# Substitutions in a minibinder against an SGNH/GDSL hydrolase

The target is an SGNH/GDSL hydrolase family protein from Bacteroidales.

Target sequence: MYSYSGSTICNTGYRDEDYSDRSFINRTTLLGNPDIILICGGTNDRWANAPIGNYQYSNWKRADLYCFRPALAKLLSDLRQRHPNVDIYFILNSELKDEINESVRKICKTYQVPVIALHNIDKKNGHPTIKGMRSLADQVLKVIKK

Starting binder sequence: MTINVEILLPDSDGLAEAIFRLNDDGTFDIESDDDDLSDLESIQLFEDEDGNPFVAPSFDDAFILVIKFDDDDDD

Structure prediction before any mutation:
């Protein structure tokens, strides 16, 4: 048995499994009444080879939500609608130039969600070490700090 | 001072809650009923040089972190 340490934004998971019971887009109602929302995602979508899809900002059909671009747009749209006065930030856990990262930047710009592109995060067994957690905090605080 | 942090864990149906209590010496006590959040290796509170706090988890990068600041001390 292999396991996943995280969920996907879209409904496509590892081995083309249907992640609609655990994907970010289907869990947006669980966030209560926050002051700040910080989203860290997209890595599992990339490693699961989820279809990228087309840029789509409205009228999502069920099948669209199995593609990364439409699903991320729906996620941000739902969060903006449900939490209109809450600061939302997207923590991008990769500096690699690839299609997922380009899609995150473009879609987040459309919904006025700042992207925090993490780099130099010390990790052990796929998880940030305490040193990595400090670096993550420093990078995030530099952006959300006033 | 307390900082209430809620995180949507990858495998969870709801938010896991942790409460950080700031001590007078600048250290934090953590309270949580969630085993994934009950110690400092799983989740840590950090401050910048101006004293602004941030909670960083040690989980993979597939989570939604929700922060709610307690403003009862009128700051």
């Amino acid at each position: 048995m292999y396991s996943y340490s995280g969920s996907t934004i879209c409904n496509t998971g590892y081995r083309d499994e249907d992640y609609s019971d655990r994907s970010f887009i289907n869990r947006t109602t669980l966030l209560g009444n926050p002051d700040i929302i910080l989203i860290c995602g997209g890595t599992n979508d990339r490693w699961a080879n989820a279809p990228i899809g087309n840029y789509q900002y409205s009228n999502w059909k069920r099948a669209d939500l199995y593609c990364f671009r439409p699903a991320l747009a729906k996620l941000l749209s739902d969060l903006r609608q449900r939490h209109p006065n809450v600061d939302i930030y997207f923590i991008l856990n990769s500096e690699l130039k690839d299609e997922i990262n380009e899609s995150v930047r473009k879609i987040c710009k459309t919904y006025q969600v700042p992207v925090i592109a993490l780099h130099n995060i010390d990790k052990k067994n796929g998880h940030p070490t305490i040193k990595g957690m400090r670096s993550l905090a420093d990078q995030v605080l530099k952006v959300i700090k006033k | 001072m307390t900082i209430n942090v809620e995180i949507l864990l990858p495998d969870s149906d709801g938010l896991a809650e942790a409460i950080f209590r700031l001590n007078d010496d600048g250290t934090f006590d953590i309270e949580s009923d969630d085993d994934d959040l009950s110690d400092l290796e799983s989740i840590q509170l950090f401050e910048d040089e101006d004293g602004n706090p941030f909670v960083a988890p040690s989980f993979d990068d597939a989570f939604i972190l929700v922060i709610k600041f307690d403003d009862d001390d009128d700051d």

All structures and binding outcomes below are computed predictions, not measurements.

## The binder's strands and the target surfaces around Leu31 and Met133

The first mutant applies Leu15→Ile/Val66→Phe to the starting binder, whose loop residue Leu15 touches target Leu30 and Leu31, while Val66, in strand 6, touches target Leu31 and Pro34. The predicted consequence for complex formation is a gain, and this mutant becomes the template. Ile15 retains target Leu31, and Phe66 reaches target Pro34, Ile37 and Leu79. Wider hydrophobic contact may help, but neither substitution is isolated.

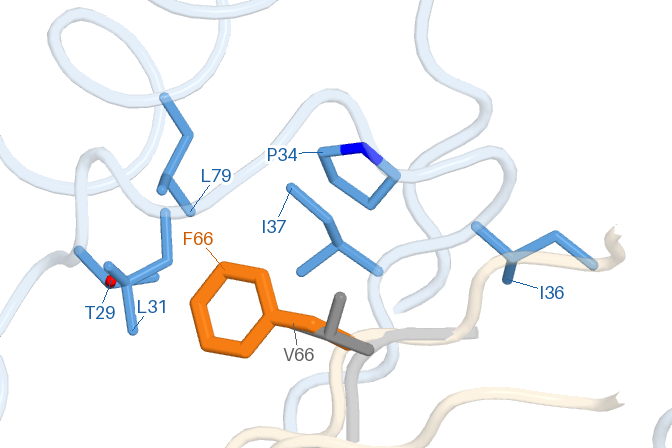
Val66→Phe near target Pro34, Ile37 and Leu79, with the old side chain gray, the new one orange and target residues blue. The close-ups each come from a single predicted structure, whose polar contacts are dashed; only those that persist from model to model count as bonds in the text.

Glu6→Thr alters a strand 1 residue lying against target Leu31. The mutant is predicted to engage the target far less strongly than the template. Thr6 keeps that contact, while binder Asp48, Phe54 and Ala56 lose packing elsewhere. The local contacts do not explain the result.

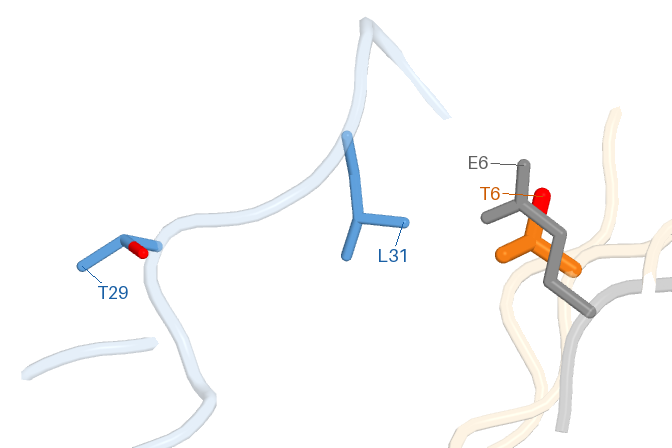
Glu6→Thr beside target Thr29 and Leu31.

Asp11→Thr/Ala56→Val changes a loop residue touching target Tyr4 and a strand 5 residue touching target Met133. In the model, the mutant seems to bind far less strongly than the template. No reliable binding arrangement emerges, and this pair alone cannot show which substitution is responsible.

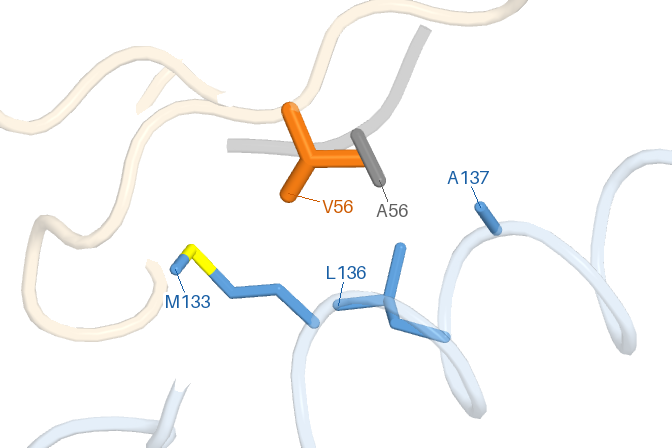
Ala56→Val with target Met133, Leu136 and Ala137.

## The binder's strand 6 and the loop leading into it

Ser58→Asp replaces a loop residue resting on target Met133. The modelled complex is far less tight than the template's. Asp58 still meets that methionine, but binder Ala56 no longer does, and binder Pro10 and Gly14 lose backbone hydrogen bonds. A carboxylate may be poorly suited to this nonpolar neighbor.

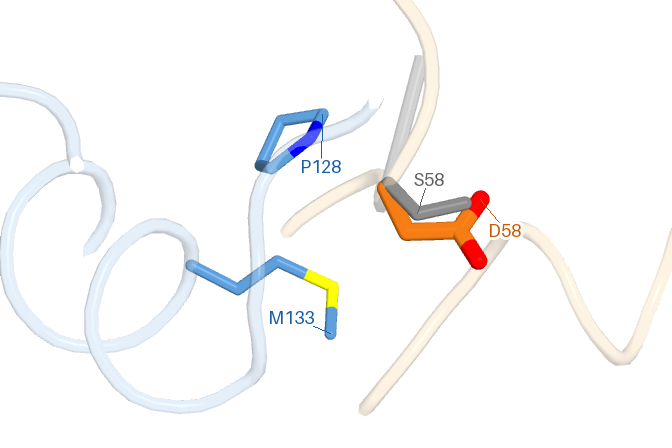
Ser58→Asp beside target Pro128 and Met133.

Asp61→Glu lengthens a loop side chain that grazes target Cys40, Gly41, Thr43 and Asn93. The computed effect on binding is a large loss. Glu61 brushes only target Cys40. Since the charge is unchanged, side-chain length is the likely problem.

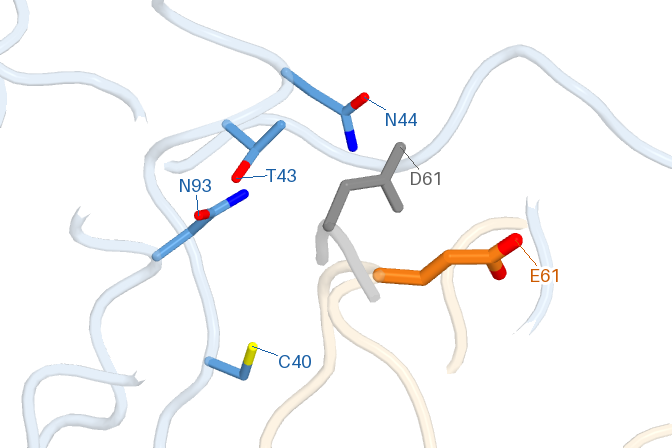
Asp61→Glu with target Cys40, Thr43 and Asn93.

In Gln44→Trp/Pro53→Gly/Ala62→Asn, the original residues respectively skim target Met133, skim target Leu141 and rest against target Phe24. The mutant is expected to engage the target much more weakly than the template. It cannot be placed reliably on the target, so the cause remains unresolved.

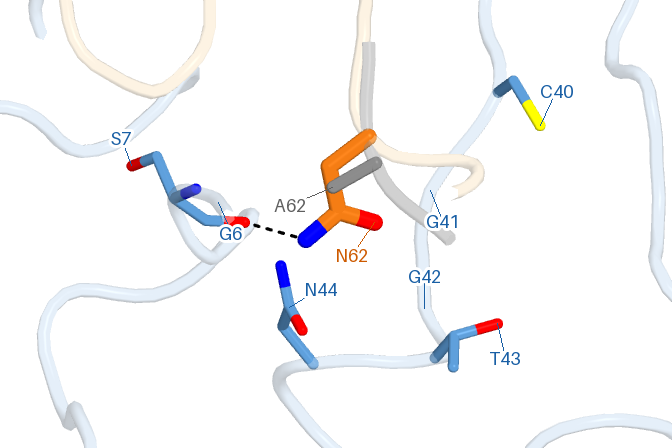
Ala62→Asn near target Ser7, Cys40 and Thr43.

Phe63→Ile/Ile64→Val shrinks two strand 6 residues, the first touching target Cys40 and the second target Phe24, Ile39 and Leu75. Predicted binding appears far weaker than the template's. Ile63 keeps its backbone hydrogen bond to target Cys40 but loses the packing, and Val64 no longer reaches target Leu75. Strand pairing probably needs support from these larger side chains.

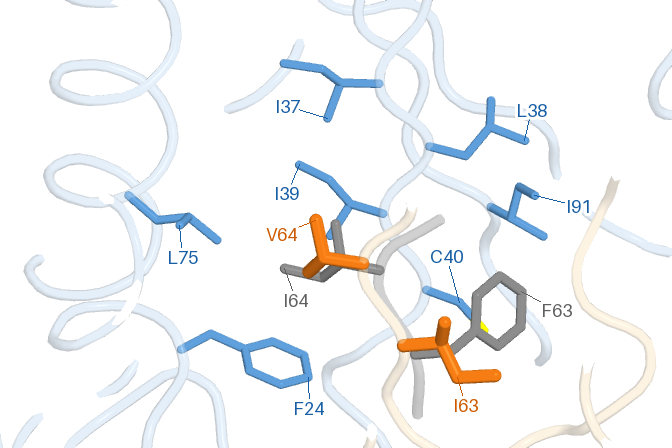
Phe63→Ile/Ile64→Val with target Phe24, Ile39, Cys40 and Leu75.

Ala62→Lys replaces the loop methyl group lying against target Phe24. The computed complex is much looser than the template's. Lys62 finds no stable partner, and the binder shifts. The position may need a small nonpolar residue, which would also fit the earlier mutant containing Asn62.

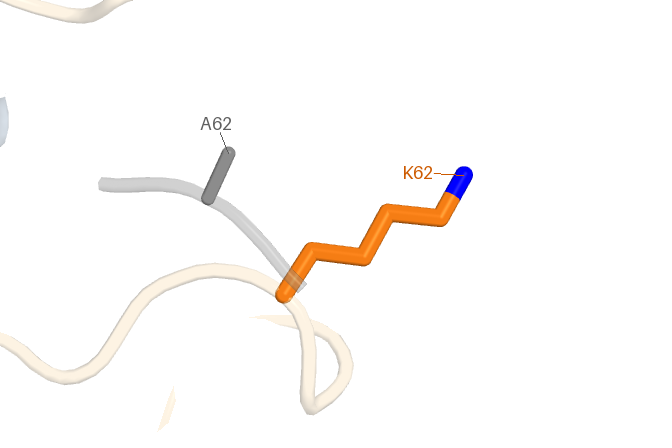
Ala62→Lys, with the old binder superimposed on the new pose.

Ala56→Val/Phe66→Ala/Ile67→Leu spans strands 5 and 6. Binder Ala56 touches target Met133, Phe66 touches target Pro34, Ile37 and Leu79, and Ile67 pairs with the backbone of target Asp35 and Ile36. The predicted result is a gain in binding, and all three substitutions enter the template. Val56 covers target Met133, Leu136 and Ala137, Ala66 retains only target Pro34, and Leu67 preserves the pairing. Binder Glu6 and Leu8 also gain contacts around target Leu31. Fuller packing at position 56 and more room for strand 1 are both plausible causes.

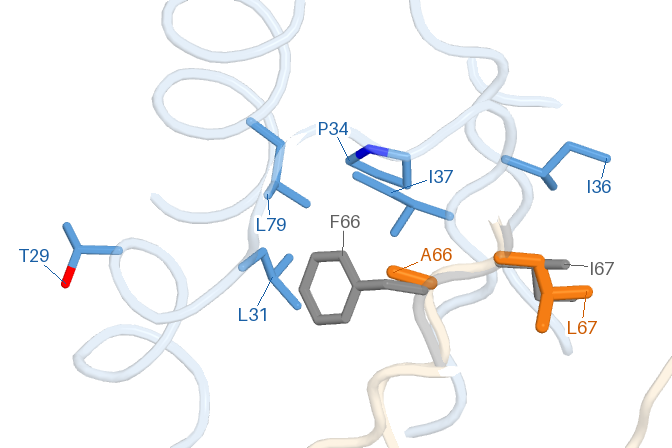
Phe66→Ala/Ile67→Leu near target Pro34, Ile36 and Ile37.

Ile15→Leu/Ala66→Lys changes the loop contact with target Leu30 and Leu31 and the strand contact with target Pro34. The mutant is modelled to engage the target far less strongly than the template. Leu15 only grazes its partners, and Lys66 leaves the proline for faint contact with target Asp35 and Ile36. Charge on this nonpolar patch may be costly, although Leu15 could contribute.

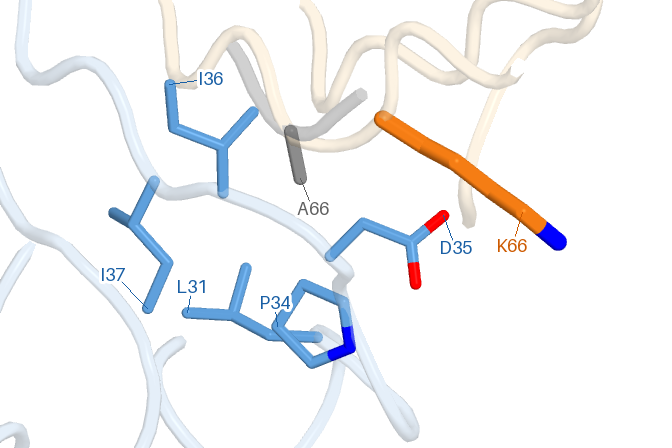
Ala66→Lys with target Pro34, Asp35 and Ile36.

## The target's Met133 helix and the binder's loops

Gln44→His/Phe46→Asn alters strand 4, where both residues touch target Met133 and Phe46 also covers target Arg134 and Ala137. The prediction suggests weaker binding than the template's. His44 skims target Ala137, Asn46 moves to target Leu141, and binder Phe54 loses target Leu38 and Val140. Removing an aromatic ring from the helix face is a likely contributor.

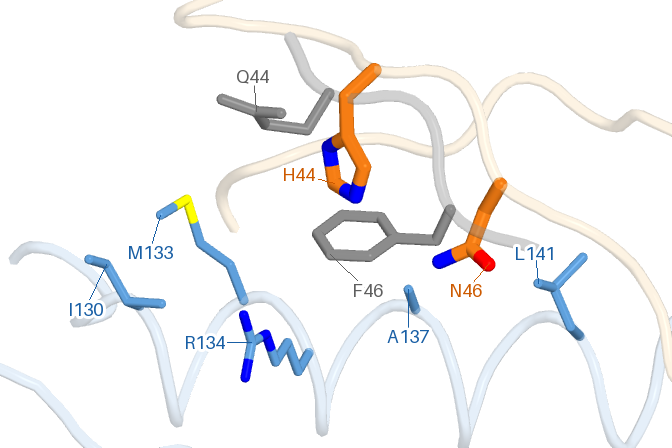
Gln44→His/Phe46→Asn beside target Met133, Arg134, Ala137 and Leu141.

In Leu9→Tyr/Ile43→Phe/Asp60→Val, the Leu9 backbone initially bonds to target Arg27, Ile43 brushes target Met133, and Asp60 touches target Pro128 and forms a salt bridge with target Lys123. The predicted complex is far less tight than the template's. Tyr9 keeps the backbone bond, but neither Phe43 nor Val60 holds a contact. The missing salt bridge may explain part of the loss.

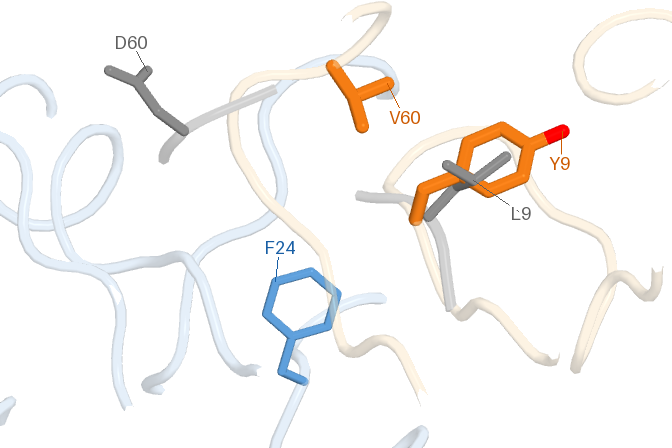
Leu9→Tyr/Asp60→Val with target Phe24, the old binder overlaid on the new pose.

Phe59→Tyr/Phe63→Ser/Leu67→Glu changes a loop residue grazing target His127, Pro128 and Leu136, plus two strand 6 residues. Of these, Phe63 meets target Cys40 and Ile91, and Leu67 pairs with target Asp35 and Ile36. The modelled consequence is a large loss of binding. The binder sits differently, with Tyr59 skimming target Leu118 and neither Ser63 nor Glu67 keeping a partner. Polar side chains probably undermine this largely hydrophobic strand.

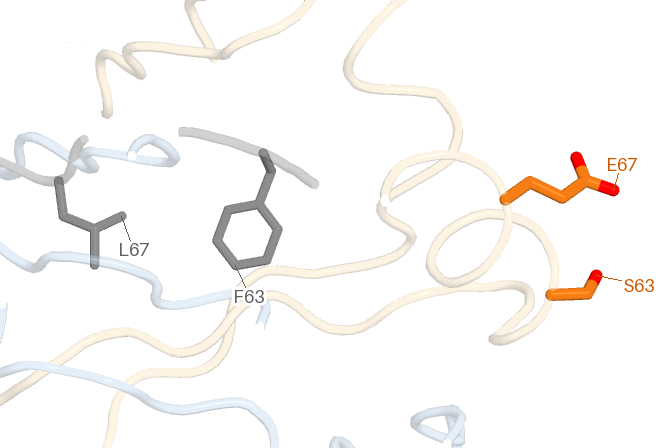
Phe63→Ser/Leu67→Glu, with the old binder superimposed on the new pose.

Asp11→Thr, now alone, replaces the loop residue touching target Tyr4. The mutant is predicted to engage the target far more weakly than the template, and no dependable pose emerges. This substitution may therefore also account for the earlier Asp11→Thr/Ala56→Val result. Aspartate might support the loop's shape, but no contacts confirm this.

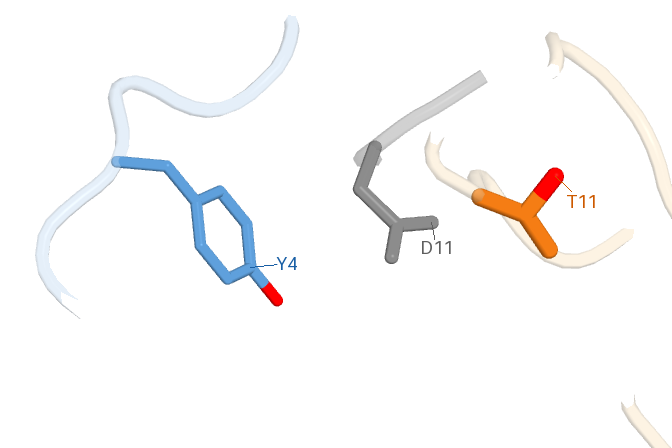
Asp11→Thr near target Tyr4, with the mutant overlaid on the earlier design's pose.

Phe59→Tyr, also alone, adds a hydroxyl to the ring that lightly touches target His127, Pro128 and Leu136. In the model, the mutant seems to bind more strongly than the template, which it replaces. Tyr59 settles against target His127, binder Ser58 gains hydrogen bonds to target His127 and Pro128, and binder Asp60 gains packing with target Lys123. The more polar ring appears to seat the whole loop better.

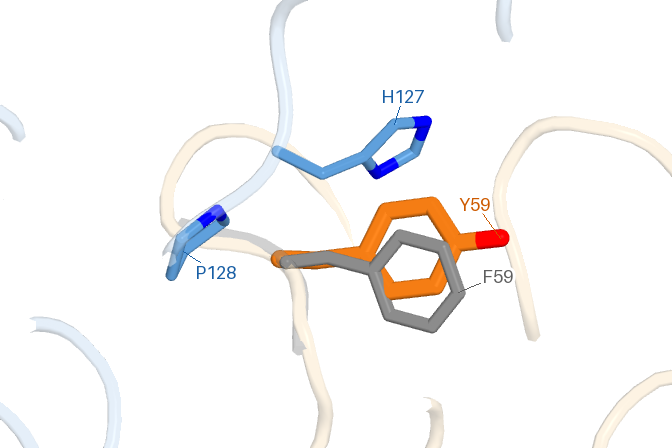
Phe59→Tyr beside target His127 and Pro128.

Asp50→Trp/Pro57→Asn replaces a loop residue salt-bridged to target Lys145 and a strand 5 proline brushing target Met133 and Leu136. The computed complex is less tight than the template's. Neither new residue maintains contact, and binder Ser58 loses its new hydrogen bonds. Lost charge pairing and a more flexible backbone could both contribute.

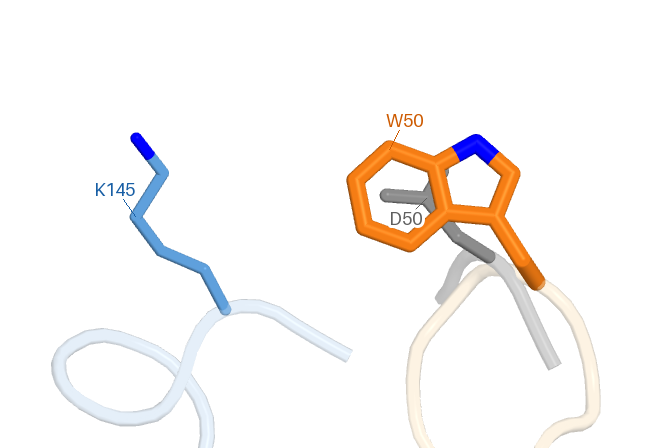
Asp50→Trp near target Lys145.

Pro53→Ala changes a strand 5 residue with no persistent target contact. The predicted effect on binding is essentially nil, and the template is retained. Ala53 only skims target Leu141, while packing against target Ile36 passes from binder Leu67 to Phe69. The proline ring seems dispensable here.

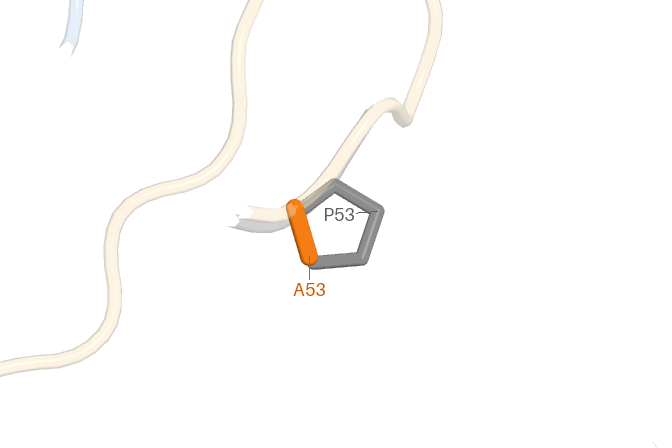
Pro53→Ala in close-up.

## The whole interface

The best design carries Leu15→Ile/Ala56→Val/Phe59→Tyr/Val66→Ala/Ile67→Leu. Its interface is modelled with confidence, and its predicted binding is far better than the starting binder's.

Final binder sequence: MTINVEILLPDSDGIAEAIFRLNDDGTFDIESDDDDLSDLESIQLFEDEDGNPFVVPSYDDAFILALKFDDDDDD

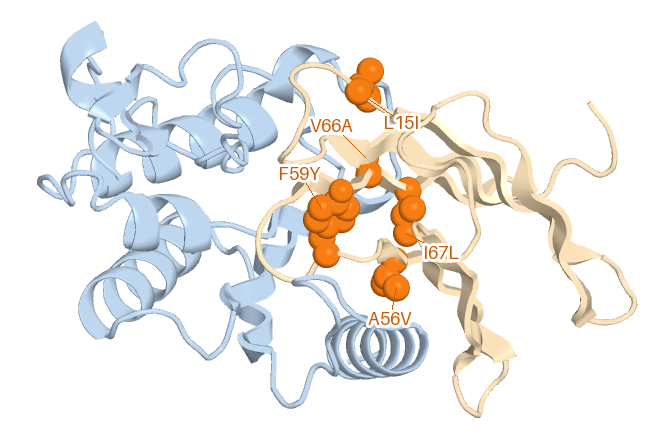
The final complex, with the target pale blue, the binder pale orange and side chains that differ from the start as orange spheres.

The predictions favor a binder whose strand 6 pairs with the target backbone at Asp35, Ile36, Leu38 and Cys40 and carries hydrophobic side chains: Phe63, Ile64, Leu65 and Leu67. Alanine suffices at binder position 66. Binder Phe46, Phe54 and Val56 supply nonpolar cover for the target's Met133 helix, while binder Leu8 and Ile15 cover target Leu30 and Leu31, and the loop between them offers backbone hydrogen bonds to target Arg27.

In the binder's loops, the predictions favor tyrosine at 59, the only gain traced to a single substitution, along with alanine at 62 and aspartates at 50 and 60 facing target Lys145 and Lys123. They disfavor Glu6→Thr, Asp11→Thr, Ser58→Asp, Asp61→Glu and Ala62→Lys individually. With less certainty, because the evidence comes from combined substitutions, they also argue against shrinking Phe46, Phe63 or Ile64, placing charge at 66 or 67, and removing the salt bridges.